# Designing a minibinder against a RelE/StbE family toxin

The target is a type II toxin-antitoxin system mRNA interferase toxin of the RelE/StbE family, from Verrucomicrobiota.

Target sequence: MSQATEIYSREFDSVFLKLPPRIRELVEAKIRDLGSHLADFPHRRLKGRSEYRLRAGDYRIIYEFDRARNILYLIAIGHRREVYR

Starting binder sequence: SEKVERARALPKELREVSAKIGESGEADKEANNLFLSLARNIHRLLSGDKKRAISQLKKQLEALKSISSYPKEYQEEAIKLAEKLIAEFEAQ

Folding the sequences together gives this model.
């Protein structure tokens, strides 16, 4: 199936661009995998929110998606300790 | 060179358009984020991460062409600039 179109928020990009190269590569791989089978991916929704979460090592990627249009919305990314605090 | 200087200015121009769209309240979240996404991938392209940046830029342009809920002037300008840049980098 076609890879999903990735649409990034300002918040996501501001954190992503400052990540260490190894972490950026991991995040890119996770997003690529998610976007390759968006319809069948086992999405994990945030409690009480419309967004979903994807783990990339010690980081969480917050996203939404439009299955019919094959679009992946990258909303935010943050370290797990910051999210739990 | 003029081509390089124009390419370096494009991410800023796109972010400025996105800010104007956000202030106007006339476009949805997707239109605003599409302009930001173009800027991000153009920046990645210019900093040497070319293959994935070009692939996503093409997809983002297709999504941008299908949006009908924001000022056509901004849509048309963004499309022209991004298409020209993709073509230039693919030729290298």

Every verdict on binding, like every structure behind it, comes from computation rather than measurement.

## Helices 2 and 3 of the binder

The first design swaps L36I, R44V and Q60M into the binder, and predicted affinity falls sharply from that of the starting sequence. Originally, L36 rests against target R10, R44 forms a salt bridge with target E28, and Q60 hydrogen-bonds to the backbone of target E6. Valine and methionine cannot reproduce those polar interactions, but the variant has no reliable modelled placement, and no single swap can be blamed.

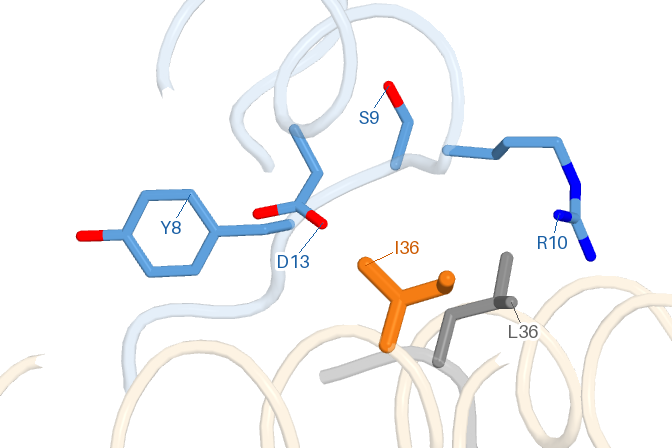
L36I near target Y8, S9, R10 and D13, with the old side chain in gray, the new one in orange and target residues in blue. These views use one predicted model apiece and draw its polar contacts as dashes; the text follows the consensus of the predictions, so the two can differ.

Next comes E30D, which pushes predicted binding downward. E30, on helix 2, pairs with target R69 and hydrogen-bonds to target Y73. Aspartate keeps the charge but is one carbon shorter, so reach may matter here, although the new complex is too uncertain to show it.

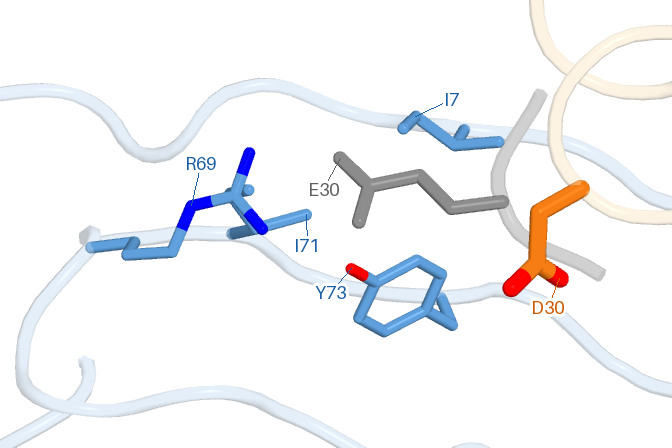
E30D with target I7, R69, I71 and Y73.

Versus the starting sequence, the design with K51E and A63L is predicted to be a much stronger binder. On helix 3, A63 only grazes target T5, whereas leucine reaches target I71, a hydrophobic strand residue. Position 51 makes no lasting contact either way. Elsewhere, binder R15 gains a salt bridge with target D13 and contact with L17, and binder L36 also meets D13. The leucine is a plausible cause, though it is not tested alone. Both swaps carry forward in the best design so far.

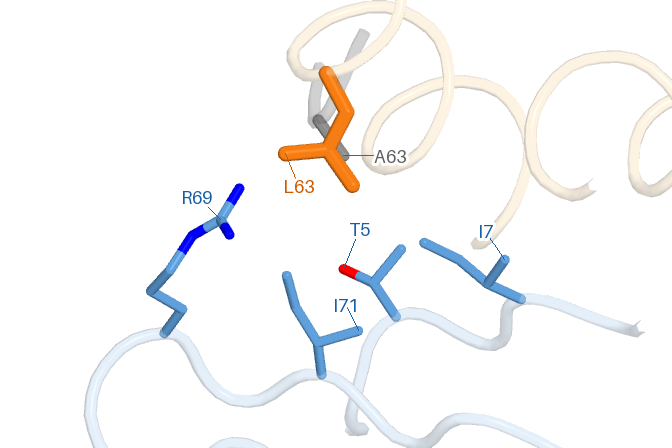
A63L with target T5, I7, R69 and I71.

Following R44H and L63M, the target is expected to be bound less well than by the best design so far. Methionine touches target T5 and I7 as well as I71. Histidine, however, gives up R44's salt bridges to target E6 and E28 and its hydrogen bond to Y8. Losing a long, positive side chain between acidic residues may outweigh the wider packing.

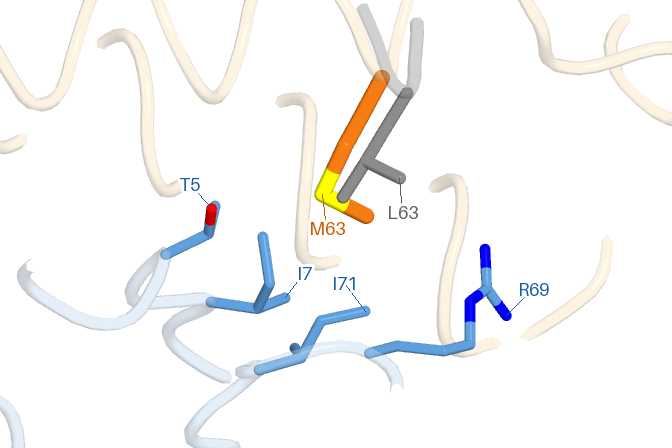
L63M with target T5, I7, R69 and I71.

## Helix 1 and the middle of helix 2

With A19K on helix 1, computed affinity decreases relative to the best design so far. Alanine and lysine both merely brush target R10. Binder S18 gains a hydrogen bond to R10, while binder D49 loses its salt bridge to target R32. A positive charge near an arginine may be unwelcome, but the contacts give no clear explanation.

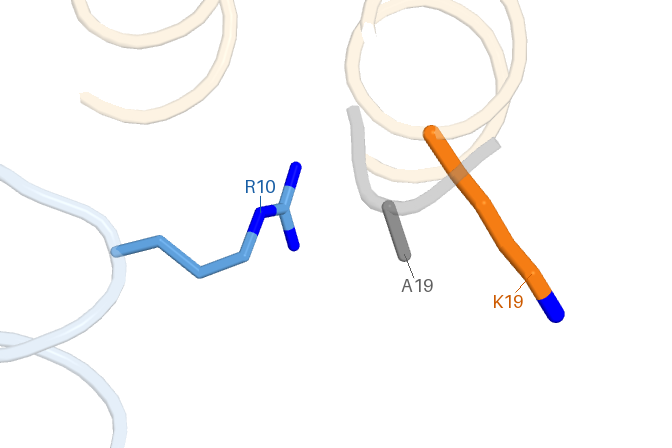
A19K beside target R10.

Together, R15K, S37D and R40F drive predicted binding far downward. R15 pairs with target D13, S37 hydrogen-bonds to the backbone of target Y8, and R40 lies against target Y8 and F16 while pairing with E28. Phenylalanine could supply packing but not charge, and aspartate lacks serine's hydroxyl donor. With no dependable model of the complex, these remain possible causes.

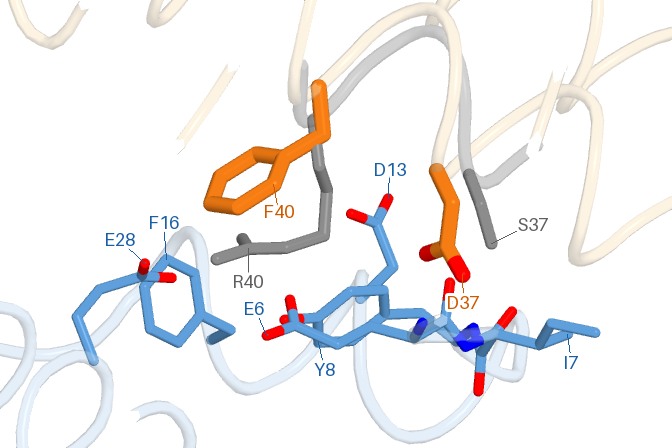
R40F and S37D, laid onto the earlier design's pose, with target E6, I7, Y8, D13, F16 and E28.

Against the best design so far, the variant with L36F and S37Y is predicted to be a far weaker binder. F36 keeps leucine's contact with target R10 but not D13, and Y37 leans on target Y8 without serine's backbone hydrogen bond. Binder R15 also loses its target contacts, and binder R52 its salt bridge to target E28. The rings may be too bulky to let helix 2 sit as before.

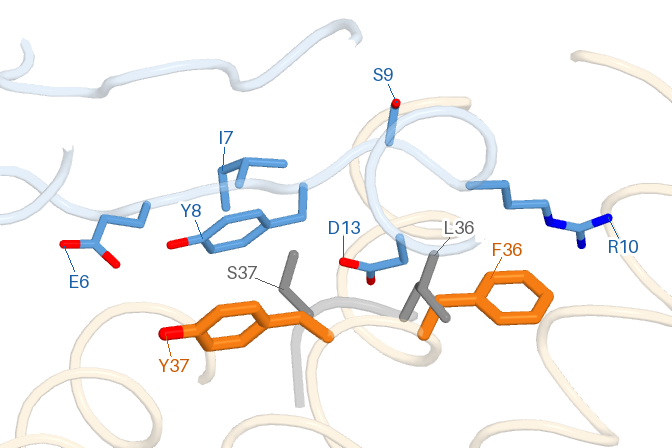
S37Y and L36F with target E6, I7, Y8, S9, R10 and D13.

After N33V, the target is expected to be held less tightly than by the best design so far. Asparagine lies against target Y8 and S9, while valine contacts I7 instead. Binder E30 and K59 gain polar contacts, but R15 and L36 lose touch with target D13. The branched side chain may nudge the binder away from that target helix.

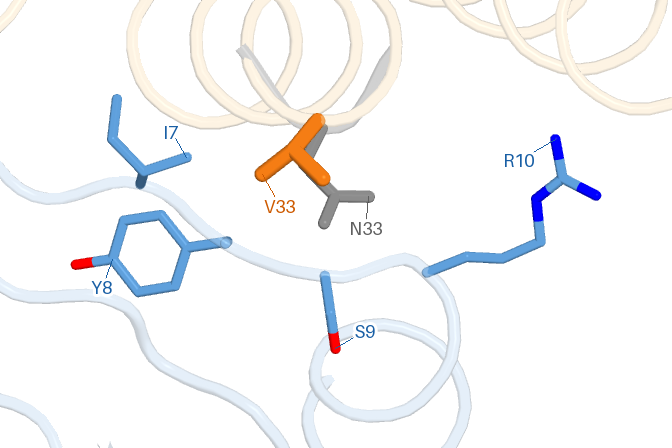
N33V with target I7, Y8, S9 and R10.

## Along the target's N-terminal strand

Predicted affinity drops steeply when N33T, R52W and K59W enter the best design so far. N33 contacts target Y8 and S9, R52 forms salt bridges with target E6 and E28, and K59 runs along target Q3, A4 and T5. Rigid tryptophans may fit poorly where flexible side chains lay, but the model cannot place this variant with confidence.

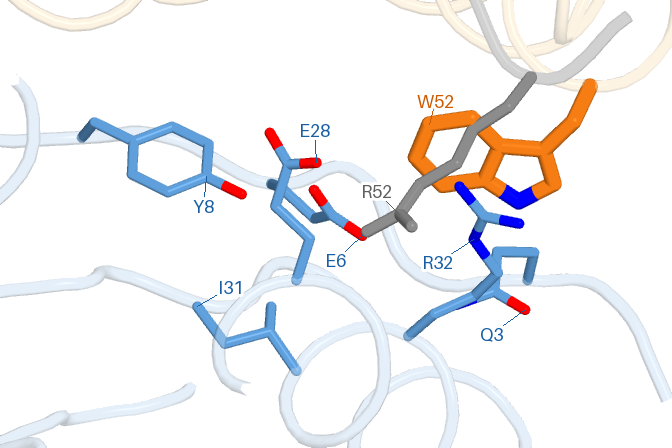
R52W with target Q3, E6, Y8, E28, I31 and R32.

The combination of N33K, Q56M and K59R sends computed binding far lower. Q56, on helix 3, hydrogen-bonds to the backbone of target A4 and E6, which methionine's side chain cannot do. The other swaps enlarge the residues facing target Y8 and S9, and Q3 to T5. No trustworthy complex emerges to separate these effects.

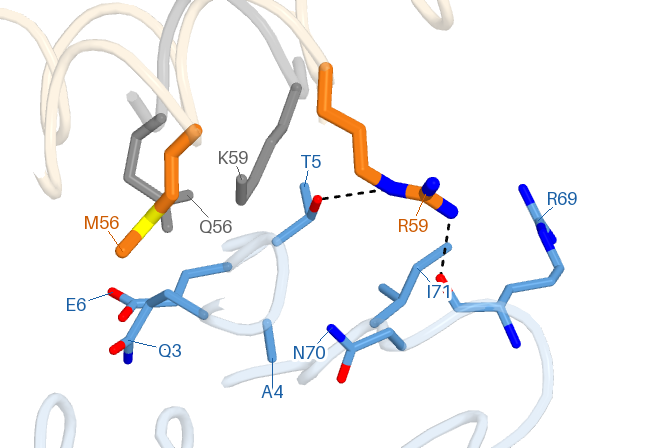
Q56M and K59R with target Q3, A4, T5, E6, R69, N70 and I71.

Compared with the best design so far, the variant with R40M, Q60N and L63R is probably much the weaker binder, according to the prediction. M40 still lies against target Y8 and F16 but cannot pair with E28. The shorter N60 loses the hydrogen bond to the backbone of target E6. R63 trades hydrophobic contact with target I71 for a positive charge near target R69. The lost salt bridge and likely repulsion may both contribute.

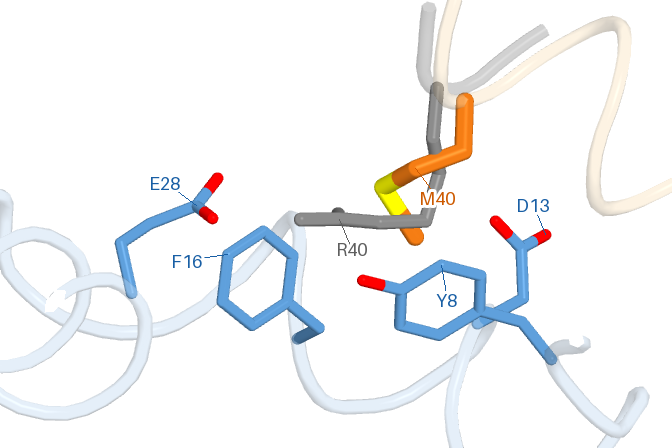
R40M with target Y8, D13, F16 and E28.

With S37E alone, the target is predicted to be bound far worse than by the best design so far. Serine's small hydroxyl group bonds to the backbone of target Y8. Glutamate is longer and charged, so it probably cannot fit as closely against the strand, though its own placement is uncertain.

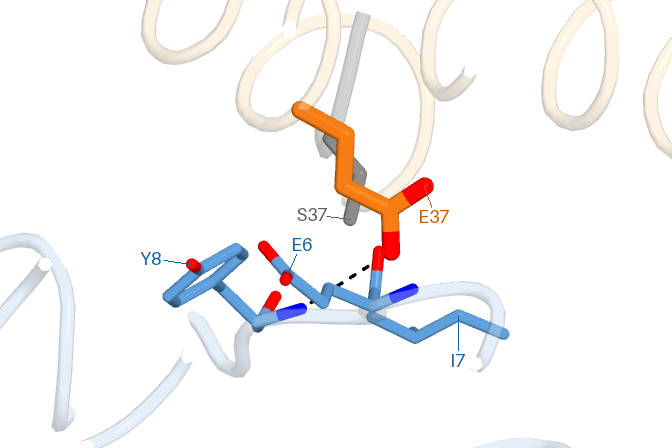
S37E with target E6, I7 and Y8.

## Around target E6, R10 and R32

Modelled affinity following R52Y increases over the best design so far. At the start of helix 3, arginine pairs with target E6 and E28 but also sits close to the positive target R32. Tyrosine hydrogen-bonds to target Q3 and E6 and lies against them and R32. A neutral ring with a polar tip seems to suit this mixed-charge patch, even though binder R44 now comes near R32. R52Y joins the best design so far.

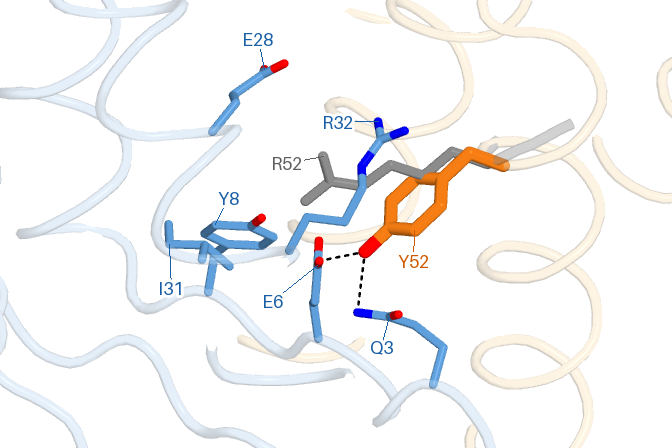
R52Y with target Q3, E6, Y8, E28, I31 and R32.

Pairing N33G with Y52R pushes predicted binding steeply downward. Glycine gives up N33's packing against target Y8 and S9 and its hydrogen bond to the backbone of R10. The restored R52 regains its salt bridges, but loses target Q3 and again brings its charge near target R32. Since the reverse swap helps on its own, this reversal probably explains at least part of the fall.

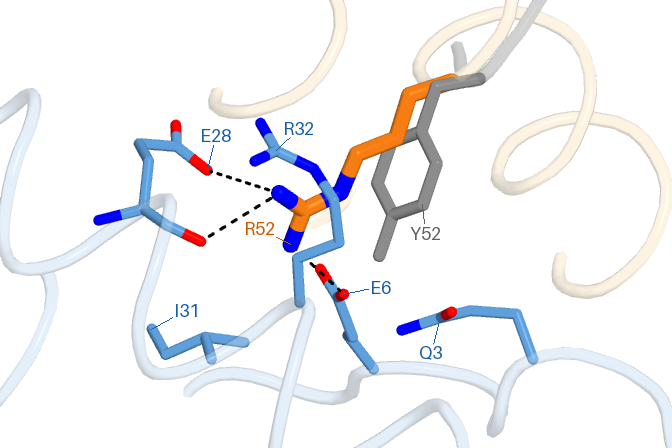
Y52R with target Q3, E6, E28, I31 and R32.

Set beside the best design so far, the variant with N33D and S37A is predicted to bind much more weakly. D33 touches target I7 and Y8, and A37 touches Y8, but the old hydrogen bonds to the backbone of target R10 and Y8 are gone. New bonds from binder S18 to R10 apparently do not compensate.

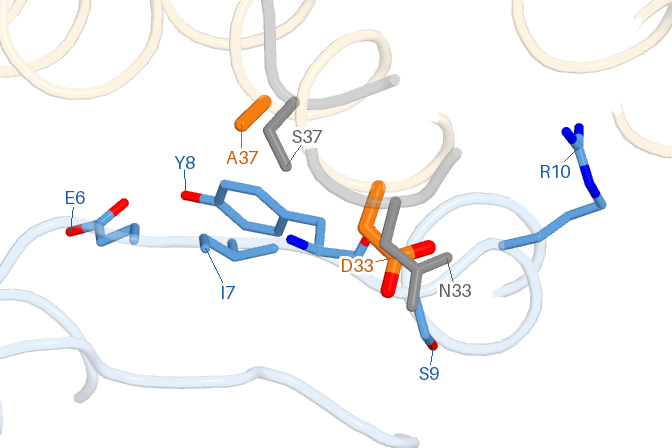
N33D and S37A with target E6, I7, Y8, S9 and R10.

Following N33G, L57M and L81K, the target is expected to be bound better than by the best design so far. G33 only skims target I7 and Y8, and positions 57 and 81, on helices 3 and 4, have no persistent target contact before or after. Binder E23 gains a salt bridge to target R10, E30 meets target I7, and S37 bonds to the backbone of target E6, while R44 loses its bond to target Y8. Glycine may let helix 2 settle closer, but it also appears in the weaker design with Y52R, so credit stays with the set. All three swaps carry forward.

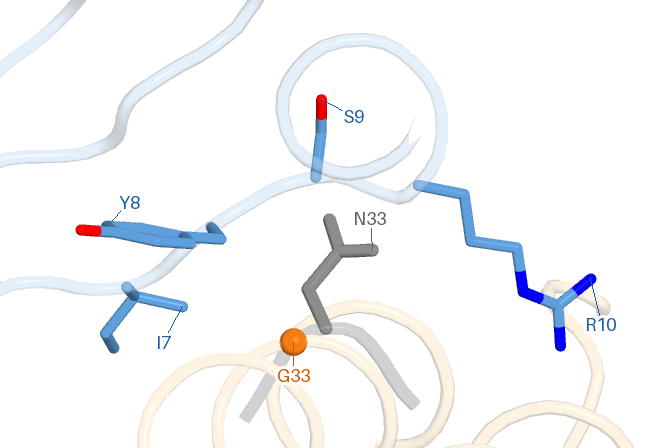
N33G with target I7, Y8, S9 and R10.

With E23S, Y52E and K59S, predicted affinity decreases greatly from the best design so far. In a binder loop, S23 loses glutamate's salt bridge to target R10, and S59 loses lysine's hydrogen bond to the backbone of target Q3. E52 pairs with target R32 but drops tyrosine's bonds to Q3 and E6, while binder R44 and D49 lose their salt bridges. The new charge pair seems a poor trade for that network.

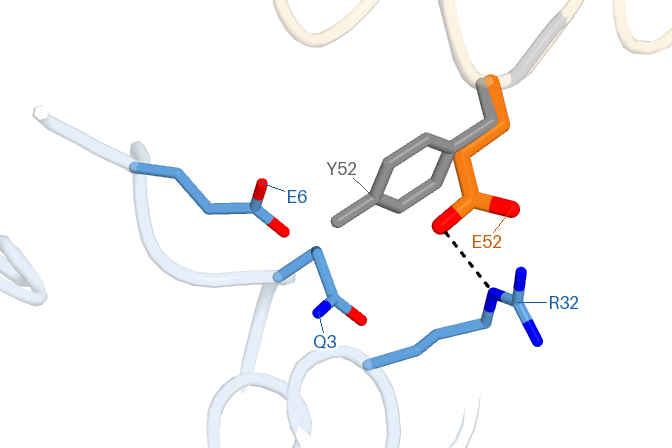
Y52E with target Q3, E6 and R32.

Basically, Q60A leaves predicted binding where it is. Alanine loses glutamine's hydrogen bond to the backbone of target E6 and just grazes T5. Binder S37 also loses its bond to target Y8, but L36 and R44 gain contacts with Y8, and L63 with target T5. These shifts may balance out. The best design so far keeps Q60.

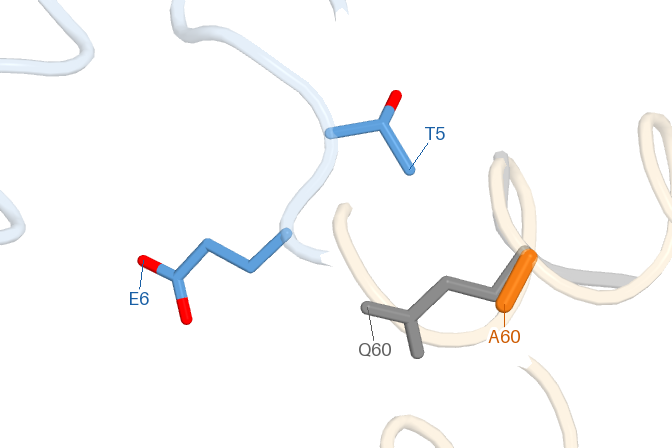
Q60A with target T5 and E6.

Versus the best design so far, the variant with E23Y, R44H and Y52V is modelled as a far weaker binder. Y23 no longer holds target R10, and V52 loses tyrosine's contacts with target Q3, E6 and R32. H44 touches target E28 without arginine's salt bridges, and binder R15 and E30 lose contacts too. The damage is probably shared.

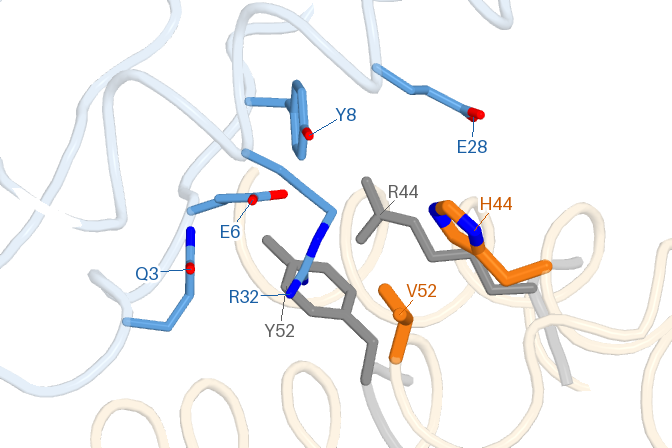
R44H and Y52V with target Q3, E6, Y8, E28 and R32.

## What this target wants from a binder

The best design overall carries N33G, K51E, R52Y, L57M, A63L and L81K. It has a confidently modelled interface and is predicted to bind far better than the starting binder.

Final binder sequence: SEKVERARALPKELREVSAKIGESGEADKEANGLFLSLARNIHRLLSGDKEYAISQMKKQLELLKSISSYPKEYQEEAIKKAEKLIAEFEAQ

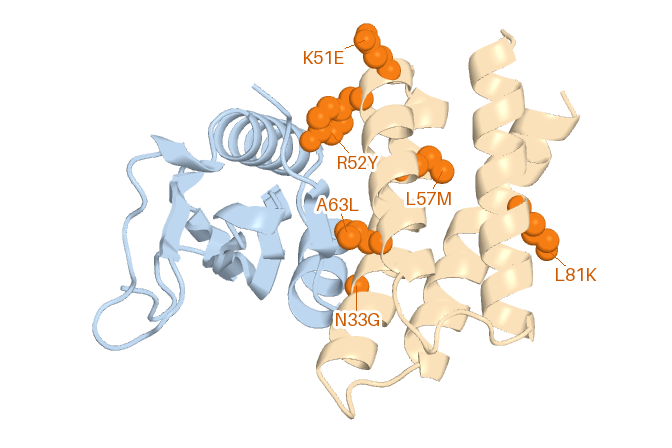
The whole final complex, with the target in pale blue, the binder in pale orange and side chains that differ from the start as orange spheres.

The predictions favor hydrogen bonds to the backbone of the target's N-terminal strand, supplied by binder S37, Q56 and K59. Q60 contributes too but appears replaceable by alanine. Around the strand, they favor complementary charges: binder R40 and R44 against the target's E28 and E6 patch, R15 against target D13, E23 against target R10, and a full-length glutamate at 30 against target R69. Tyrosine is preferred at 52, where target E6 and R32 meet. The best design also has leucines at 34, 36 and 63, with L63 against target I71, and glycine at 33 in the company of M57 and K81.

The predictions argue against glutamate at 37, aspartate at 30, valine at 33 and lysine at 19, each tested alone. On the weaker evidence of combined swaps, they also discourage any other replacement of S37, removing the arginines at 40 and 44, and placing a positive charge at 63 beside target R69.